# Reading a minibinder interface, mutation by mutation

The target is the auto-transporter adhesin head GIN domain-containing protein from Flavobacteriia.

Target sequence: MKYLQLVLTILMMGIFSQSFSQDFHASTTKVEYEAGSLKLTAKFFTEDLEKAVGASAASKSDFDNKARSYSSSRLTLKVNGSLIGLTYVGSQTTDKSTRLYFKADNVAGINDIEIKNAMLTEIFADQQNLVTFDVNGVRKSFTAKKGDESGKVTF

Starting binder sequence: MERDYEPSEEYLERVSDYLEDLARSGVVPADPNDPDFRRNADMLFPGLPPERREERIARILAAVA

Structure prediction before any mutation:
């Protein structure tokens, strides 16, 4: 019986803390596999990404250096149980969105991918990171969020 | 509470952009009558009257067509 009272107390605290207006904090990352290469395109709202990275997207070289460092431990893939080396390719900012591009070459035969996506979850508790996969003709998704940043998808 | 007032235009723009990406992904059909697409749209537009919500959905799907 004490666990029911604890659960109800937690729910009431959660409801109260959500009484204020807030913006929409989300990203989308597309994972594609073609000709033995993985390609990731991660799209963010520019303002949110600049805050996390600590650089203006208008300062392209500085932004790319910091975005590469920021993302290196926060966005990772394991393919068939083995961590793969993602290469940061670059960025592009259009309107209010910024895309980060990553790749991995020479990735043989994908059966499963485990993704970690902790991008921006350290600054926005409500950040939702949608990851969509288009691998071997199979389309699937995983949503990463604070406290639940890793998921495994089979193909 | 978010259920009792109309969302800001910035919120609506961000949600619309997110739903466009979802529609382009092919993970769910880009179809206004698809139950998974509909569930995401309904959950993310909680303060919009149904007519305004349908108008937004139609614009999202037209943008990805």

Every structure and outcome here is a computed prediction, and nothing has been measured.

## The first helix and target Phe24

Problem 1. Binder Glu2 grazes target Phe20. Binder Arg14 lies against target Phe24 and Phe45, hydrogen-bonds to the Phe24 backbone, and forms salt bridges with Asp23 and Asp48. Does mutating glutamate 2 to tryptophan and arginine 14 to valine weaken or strengthen predicted binding?

Solution. It weakens it greatly, and no reliable pose emerges. Valine cannot replace arginine's polar bonds, a likely cause, though this trial does not separate the mutations. The starting sequence remains the working design, the base for each trial until a mutation is kept.

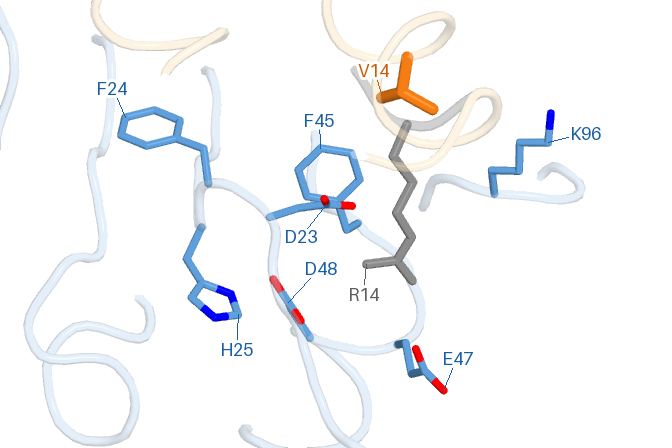
Arginine 14 to valine, with the old side chain gray, the new one orange, and target residues including Asp23, Phe24 and Asp48 blue. These views use one predicted model apiece and draw its polar contacts as dashes; some don't hold up in repeat predictions, and the text doesn't count them.

Problem 2. Binder Tyr11 rests on target Asp23 and Phe24, and binder Ser25 on target Thr132. Would I regret ordering tyrosine 11 to leucine with serine 25 to arginine?

Solution. Probably; predicted binding gets much worse. The binder cannot be placed with confidence. Losing the ring beside target Phe24 could be responsible, as could adding a long, positive side chain.

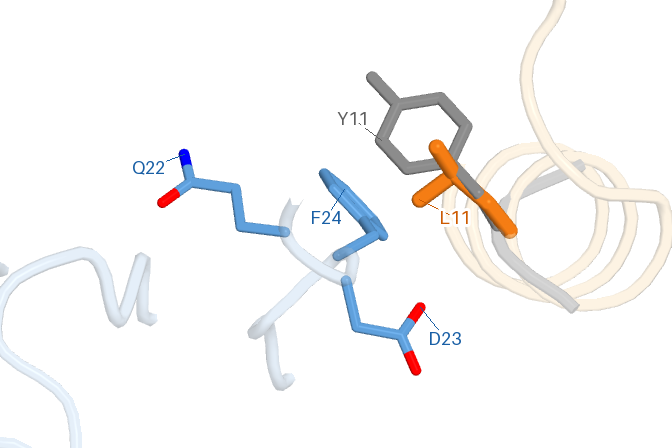
Tyrosine 11 to leucine, overlaid on the earlier pose beside target Gln22, Asp23 and Phe24.

Problem 3. Binder Tyr18 covers target Phe24, Ala26, Thr28 and Leu130, while binder Tyr11 meets target Asp23 and Phe24. Would tyrosine 11 to leucine with tyrosine 18 to histidine be expected to raise or lower binding?

Solution. Lower it sharply, most likely. No convincing pose remains, perhaps because both tyrosines around target Phe24 give way to smaller residues.

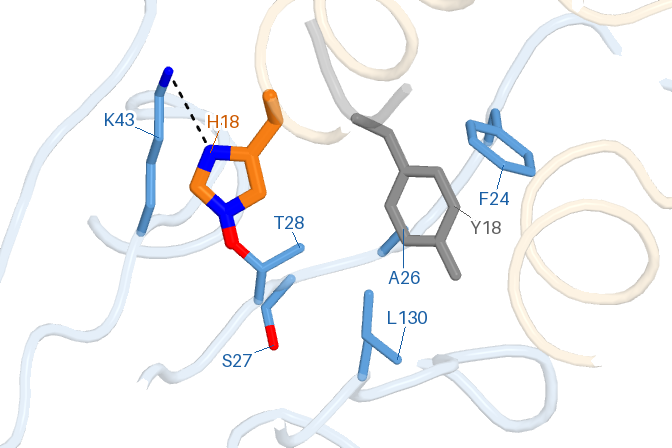
Tyrosine 18 to histidine, near target Phe24, Ala26, Thr28 and Leu130.

## The middle of the first helix

Problem 4. Binder Asp17 pairs with target Lys43 and touches Phe45. In short, what is the expected effect of aspartate 17 to serine on binding?

Solution. Essentially none is expected, and the working design stands. The pose shifts and Ser17 hydrogen-bonds to target Lys43, which may compensate for the lost salt bridge.

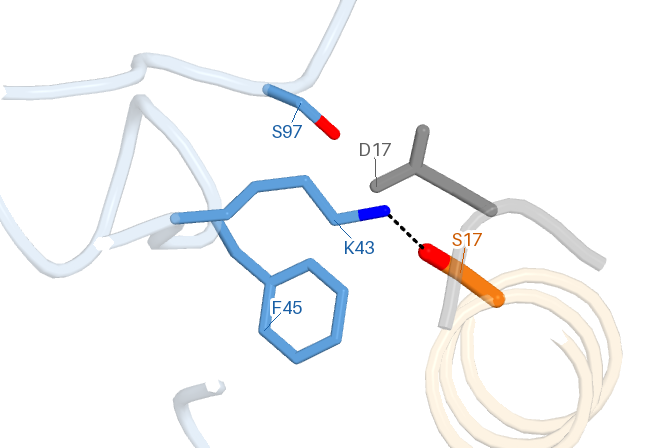
Aspartate 17 to serine, with target Lys43, Phe45 and Ser97.

Problem 5. Binder Glu2 skims target Phe20, and binder Tyr18 sits on target Phe24, Ala26, Thr28 and Leu130. Does glutamate 2 to leucine with tyrosine 18 to methionine weaken or strengthen modelled binding?

Solution. Neither; it is about steady, and the pair is dropped. Leu2 makes no lasting contact, while Met18 meets target Ser27, Thr28, Lys43, Phe44 and Phe45. Because the pose is different, this does not show that methionine can do tyrosine's job.

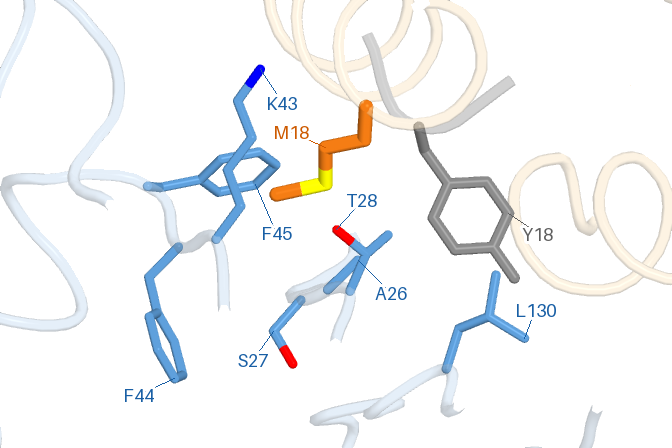
Tyrosine 18 to methionine, among target Ser27, Thr28, Lys43, Phe44 and Phe45.

Problem 6. Binder Val15 presses against target Phe24. Is valine 15 to alanine something I'd regret ordering?

Solution. No, it improves predicted binding and joins the working design. Ala15 only brushes target Phe24, and binder Val27 loses its packing against target Thr132, Lys140 and Ser141. A smaller side chain may let the helix settle more comfortably around the phenylalanine ring.

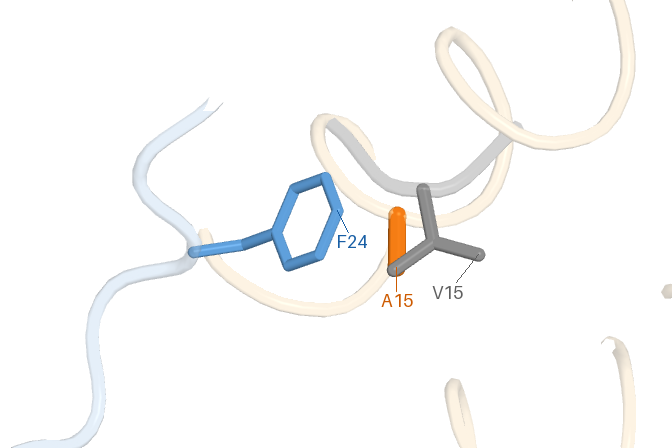
Valine 15 to alanine, beside target Phe24.

Problem 7. Binder Tyr11 now contacts target Gln22, Asp23 and Phe24, and binder Tyr18 still covers target Phe24, Ala26, Thr28 and Leu130. Relative to the working design, should tyrosine 11 to histidine with tyrosine 18 to phenylalanine raise or lower predicted binding?

Solution. Lower it, most likely. Phe18 retains tyrosine's partners, His11 keeps only target Phe24, and binder Val27 gains target Thr132, Arg139 and Lys140. The reduced coverage at position 11 looks the likelier cause, although the missing hydroxyl at 18 may also matter.

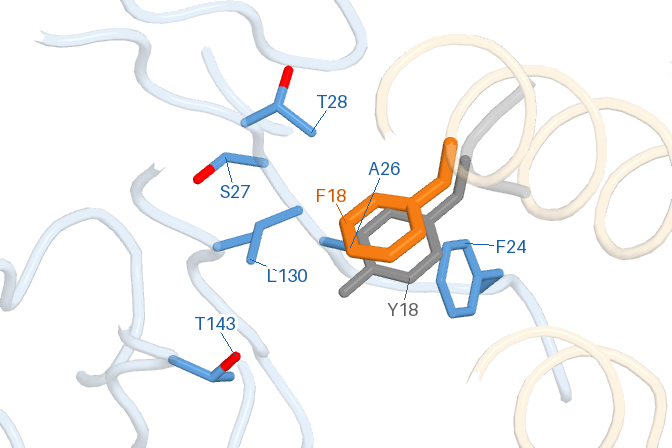
Tyrosine 18 to phenylalanine, with target Phe24, Ala26, Thr28 and Leu130.

## The binder's loops

Problem 8. Binder Tyr11 leans on target Gln22, Asp23 and Phe24, while binder Val27, in a loop, just reaches target Leu130, Thr132 and Ser141. Briefly, what should tyrosine 11 to isoleucine with valine 27 to leucine do to binding?

Solution. They are expected to diminish it greatly. Ile11 holds only target Asp23, and Leu27 meets target Ser141. Binder Glu10 moves away from the like charge of target Asp23, but losing the aromatic contact with Phe24 plausibly outweighs that relief.

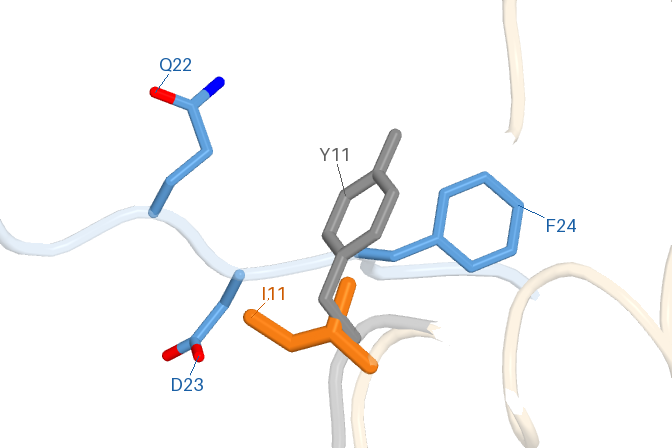
Tyrosine 11 to isoleucine, near target Gln22, Asp23 and Phe24.

Problem 9. Binder Asp4, also in a loop, has no steady partner, and binder Val27 grazes target Leu130, Thr132 and Ser141. Does aspartate 4 to threonine with valine 27 to isoleucine weaken or strengthen computed binding?

Solution. It weakens it. Thr4 stays unengaged, while Ile27 lies on target Lys140 and Ser141 in a shifted pose. Extra bulk at 27 may nudge the helix out of place, though neither mutation is tested alone.

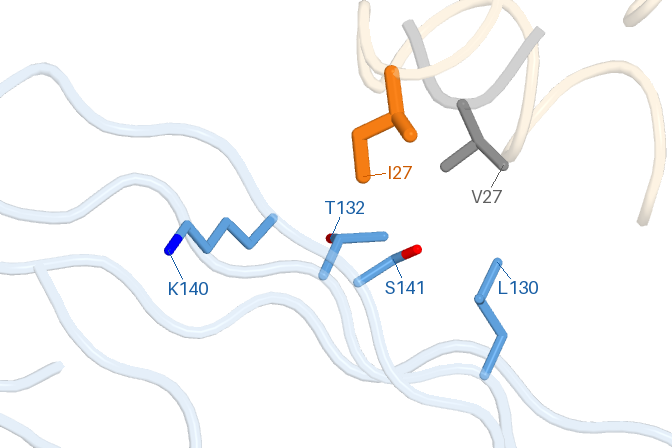
Valine 27 to isoleucine, with target Leu130, Thr132, Lys140 and Ser141.

## Along the first helix

Problem 10. Binder Tyr18 and Leu22 share target Leu130, and the tyrosine also covers target Phe24, Ala26 and Thr28. Would I regret ordering tyrosine 18 to histidine with leucine 22 to histidine?

Solution. Probably; modelled binding gets far worse. No dependable pose appears, which suggests that polar histidines suit this largely hydrophobic patch poorly.

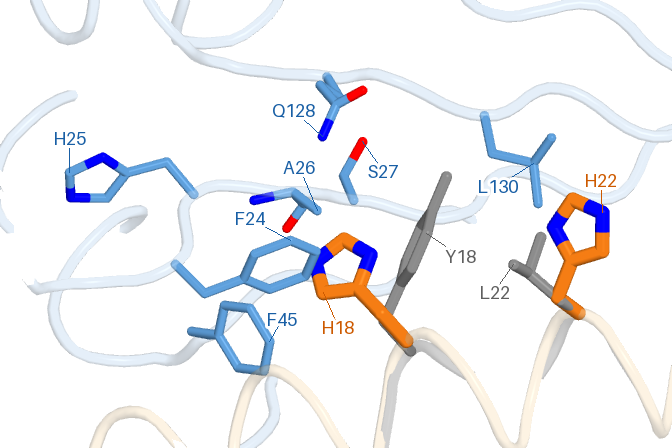
Tyrosine 18 to histidine and leucine 22 to histidine, overlaid on the earlier pose near target Phe24, Ala26 and Leu130.

Problem 11. Binder Glu10 sits near the like charges of target Asp23 and Glu47. Binder Arg14 engages target Phe24, Phe45 and Asp48. Would glutamate 10 to lysine with arginine 14 to tyrosine be expected to raise or lower binding?

Solution. Lower it steeply, most likely, with no trustworthy pose. Lysine ought to suit acidic neighbours, so suspicion falls on losing arginine and its salt bridge to target Asp48.

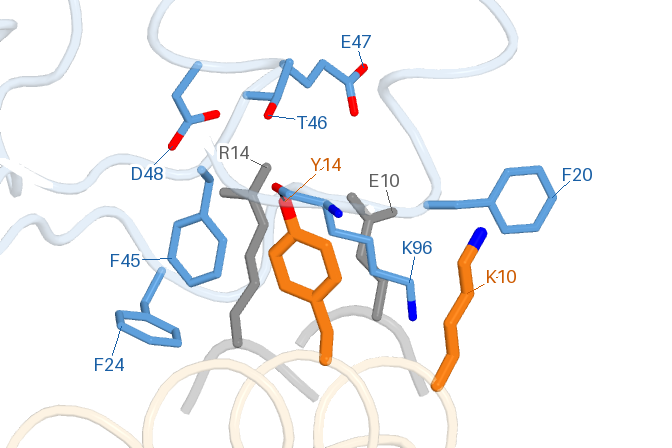
Arginine 14 to tyrosine and glutamate 10 to lysine, with target Phe24, Phe45, Glu47 and Asp48.

Problem 12. Binder Ser16 makes no persistent contact with the target. For a short report, what is the expected effect of serine 16 to isoleucine?

Solution. It is expected to diminish binding greatly. Ile16 likewise finds no partner, while binder Val27 picks up target Arg139, Lys140 and Ser141. These contacts do not explain the loss.

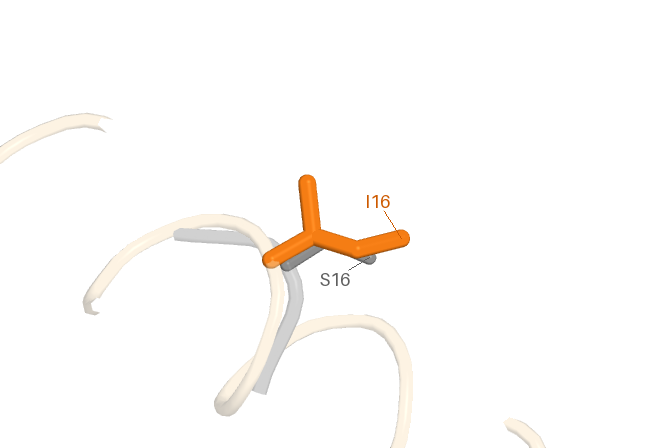
Serine 16 to isoleucine, with no target residue near enough to draw.

## Across the target's strands

Problem 13. Binder Asp21 hydrogen-bonds to target Thr28 and forms a salt bridge with Lys43, while binder Pro32 has no steady contact. Does aspartate 21 to arginine with proline 32 to glutamate weaken or strengthen predicted binding?

Solution. It weakens it severely, leaving the pose unresolved. Arginine probably repels target Lys43, although removing proline could also loosen the binder's loop.

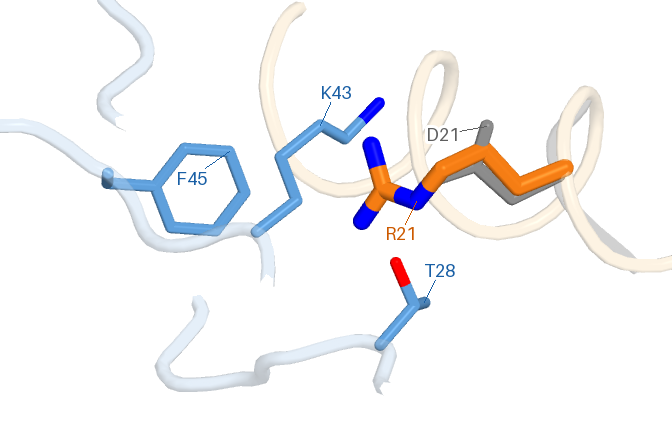
Aspartate 21 to arginine, overlaid on the earlier pose beside target Thr28, Lys43 and Phe45.

Problem 14. Binder Ser25 lightly touches target Thr132 and Arg139. Is serine 25 to aspartate an order I'd regret?

Solution. Not really; predicted binding is about unchanged, though the mutation is not kept. Asp25 forms a salt bridge with target Lys30, while binder Asp21 loses its hydrogen bond to target Thr28. The gain and loss may cancel.

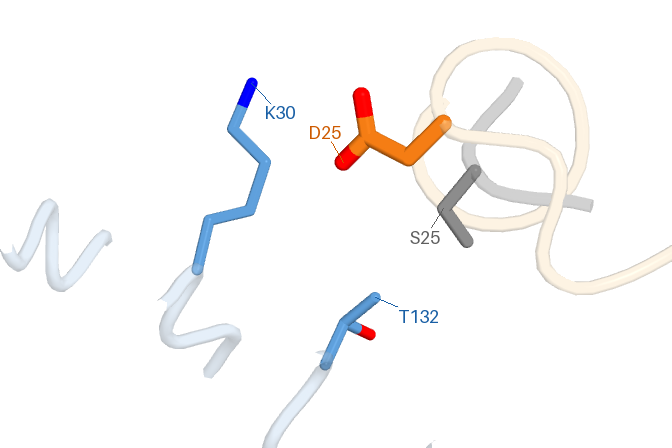
Serine 25 to aspartate, with target Lys30 and Thr132.

Problem 15. Binder Asp21 links target Thr28 and Lys43. Relative to the working design, would aspartate 21 to tryptophan be expected to raise or lower binding?

Solution. Lower it a great deal, most likely. Trp21 spreads over target Lys43, Phe44, Phe45 and Ser97, but the pose shifts. Binder Asp17 loses its salt bridge to target Lys43, and binder Tyr11 leaves target Asp23. The new packing apparently cannot repay losing both acidic partners of the lysine.

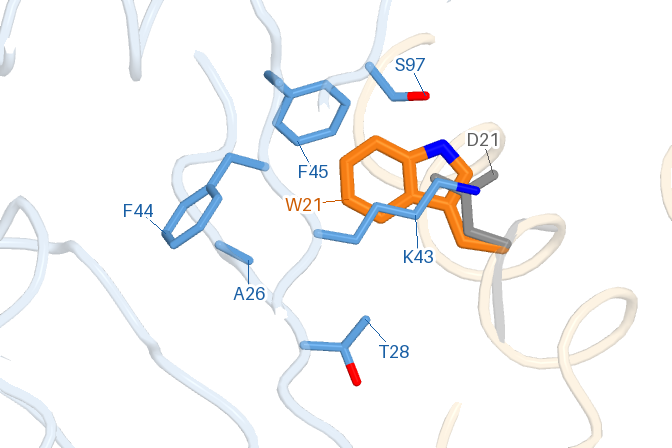
Aspartate 21 to tryptophan, with the old binder overlaid on the new pose near target Lys43, Phe44, Phe45 and Ser97.

Problem 16. Binder Tyr18 lies across target Phe24, Ala26, Thr28 and Leu130. What should tyrosine 18 to arginine do to binding?

Solution. It is expected to diminish it drastically. No credible pose is found, probably because this patch offers no opposite charge to offset burying arginine.

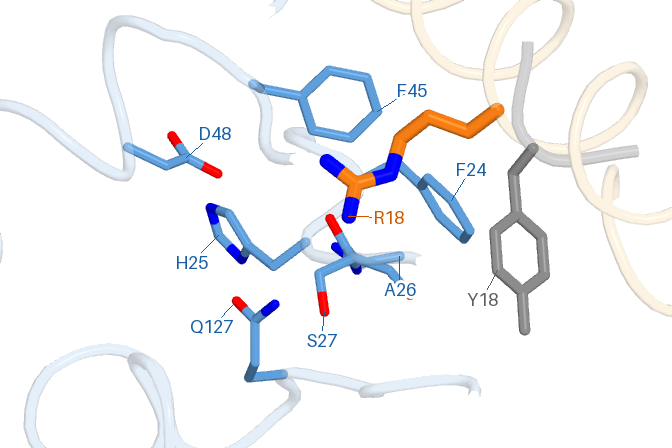
Tyrosine 18 to arginine, overlaid on the earlier pose near target Phe24, Ala26 and Phe45.

Problem 17. Binder Leu22 rests on target Leu130, while binder Ile60, in the third helix, has no stable target contact. Does leucine 22 to methionine with isoleucine 60 to valine weaken or strengthen modelled binding?

Solution. It strengthens it, and both mutations enter the working design. Met22 only skims target Leu130 and Val60 remains unengaged, so the contacts neither explain the gain nor assign it to one mutation.

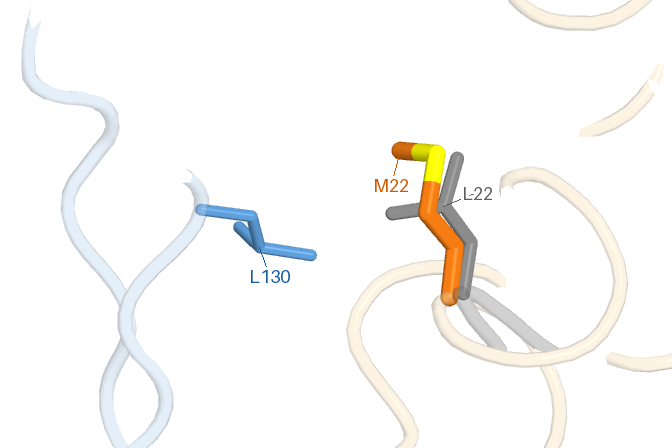
Leucine 22 to methionine, beside target Leu130.

Problem 18. Binder Glu10 still faces the acidic target residues Asp23 and Glu47, and binder Ser25 rests on target Thr132. Would I regret ordering glutamate 10 to serine with serine 25 to leucine?

Solution. No, predicted binding improves, and both are kept. Target Asp23 now hydrogen-bonds to binder Ser10 and the Tyr11 backbone, and regains its salt bridge with binder Arg14. Leu25 covers target Thr28, Lys30 and Thr132, while binder Asp21 lets go of Thr28. Relieved repulsion and broader packing may both contribute.

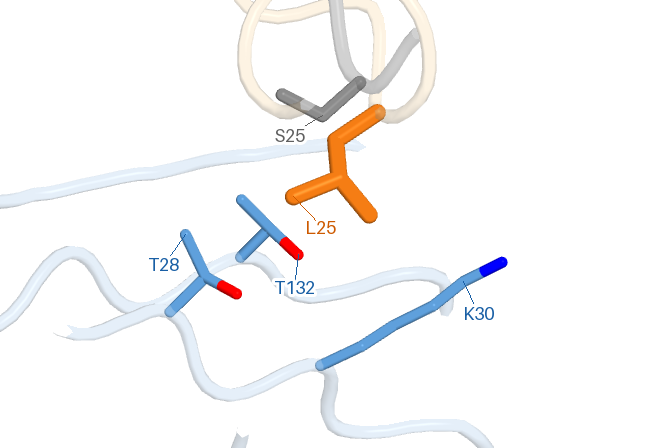
Serine 25 to leucine, with target Thr28, Lys30 and Thr132.

## The whole interface

The best design carries valine 15 to alanine, leucine 22 to methionine, isoleucine 60 to valine, glutamate 10 to serine and serine 25 to leucine. It is predicted to bind far better than the start, with a confidently modelled interface.

Final sequence: MERDYEPSESYLERASDYLEDMARLGVVPADPNDPDFRRNADMLFPGLPPERREERIARVLAAVA

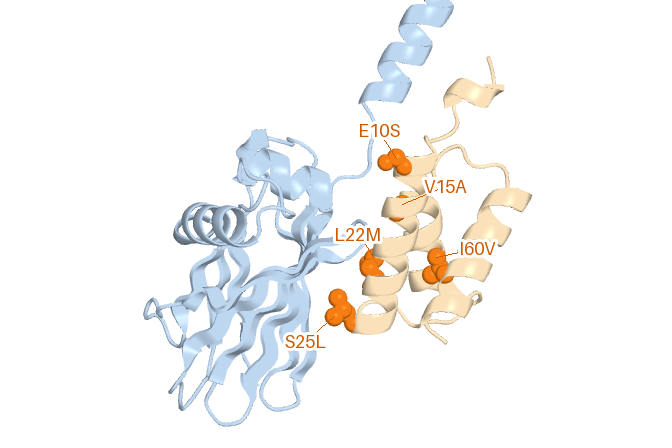
The final complex, with the target pale blue, the binder pale orange and side chains that differ from the start as orange spheres.

The predictions favor a binder that surrounds target Phe24 with Tyr11, Arg14, a small Ala15 and Tyr18, supported by Leu44 from the second helix. Around that core they favor complementary charges: binder Arg14 with target Asp23 and Asp48, binder Glu13 with target Lys96, and binder Asp17 and Asp21 with target Lys43, although serine serves about as well at 17. At the ends of the helix, they favor a small, neutral hydrogen-bonding residue at 10 together with leucine at 25.

They disfavor arginine at binder position 18, tryptophan at 21 and isoleucine at 16. With less certainty, since the mutations come in pairs, they also argue against replacing Tyr11 or Arg14, placing histidine at 18, reversing the charge at 21 or enlarging Val27.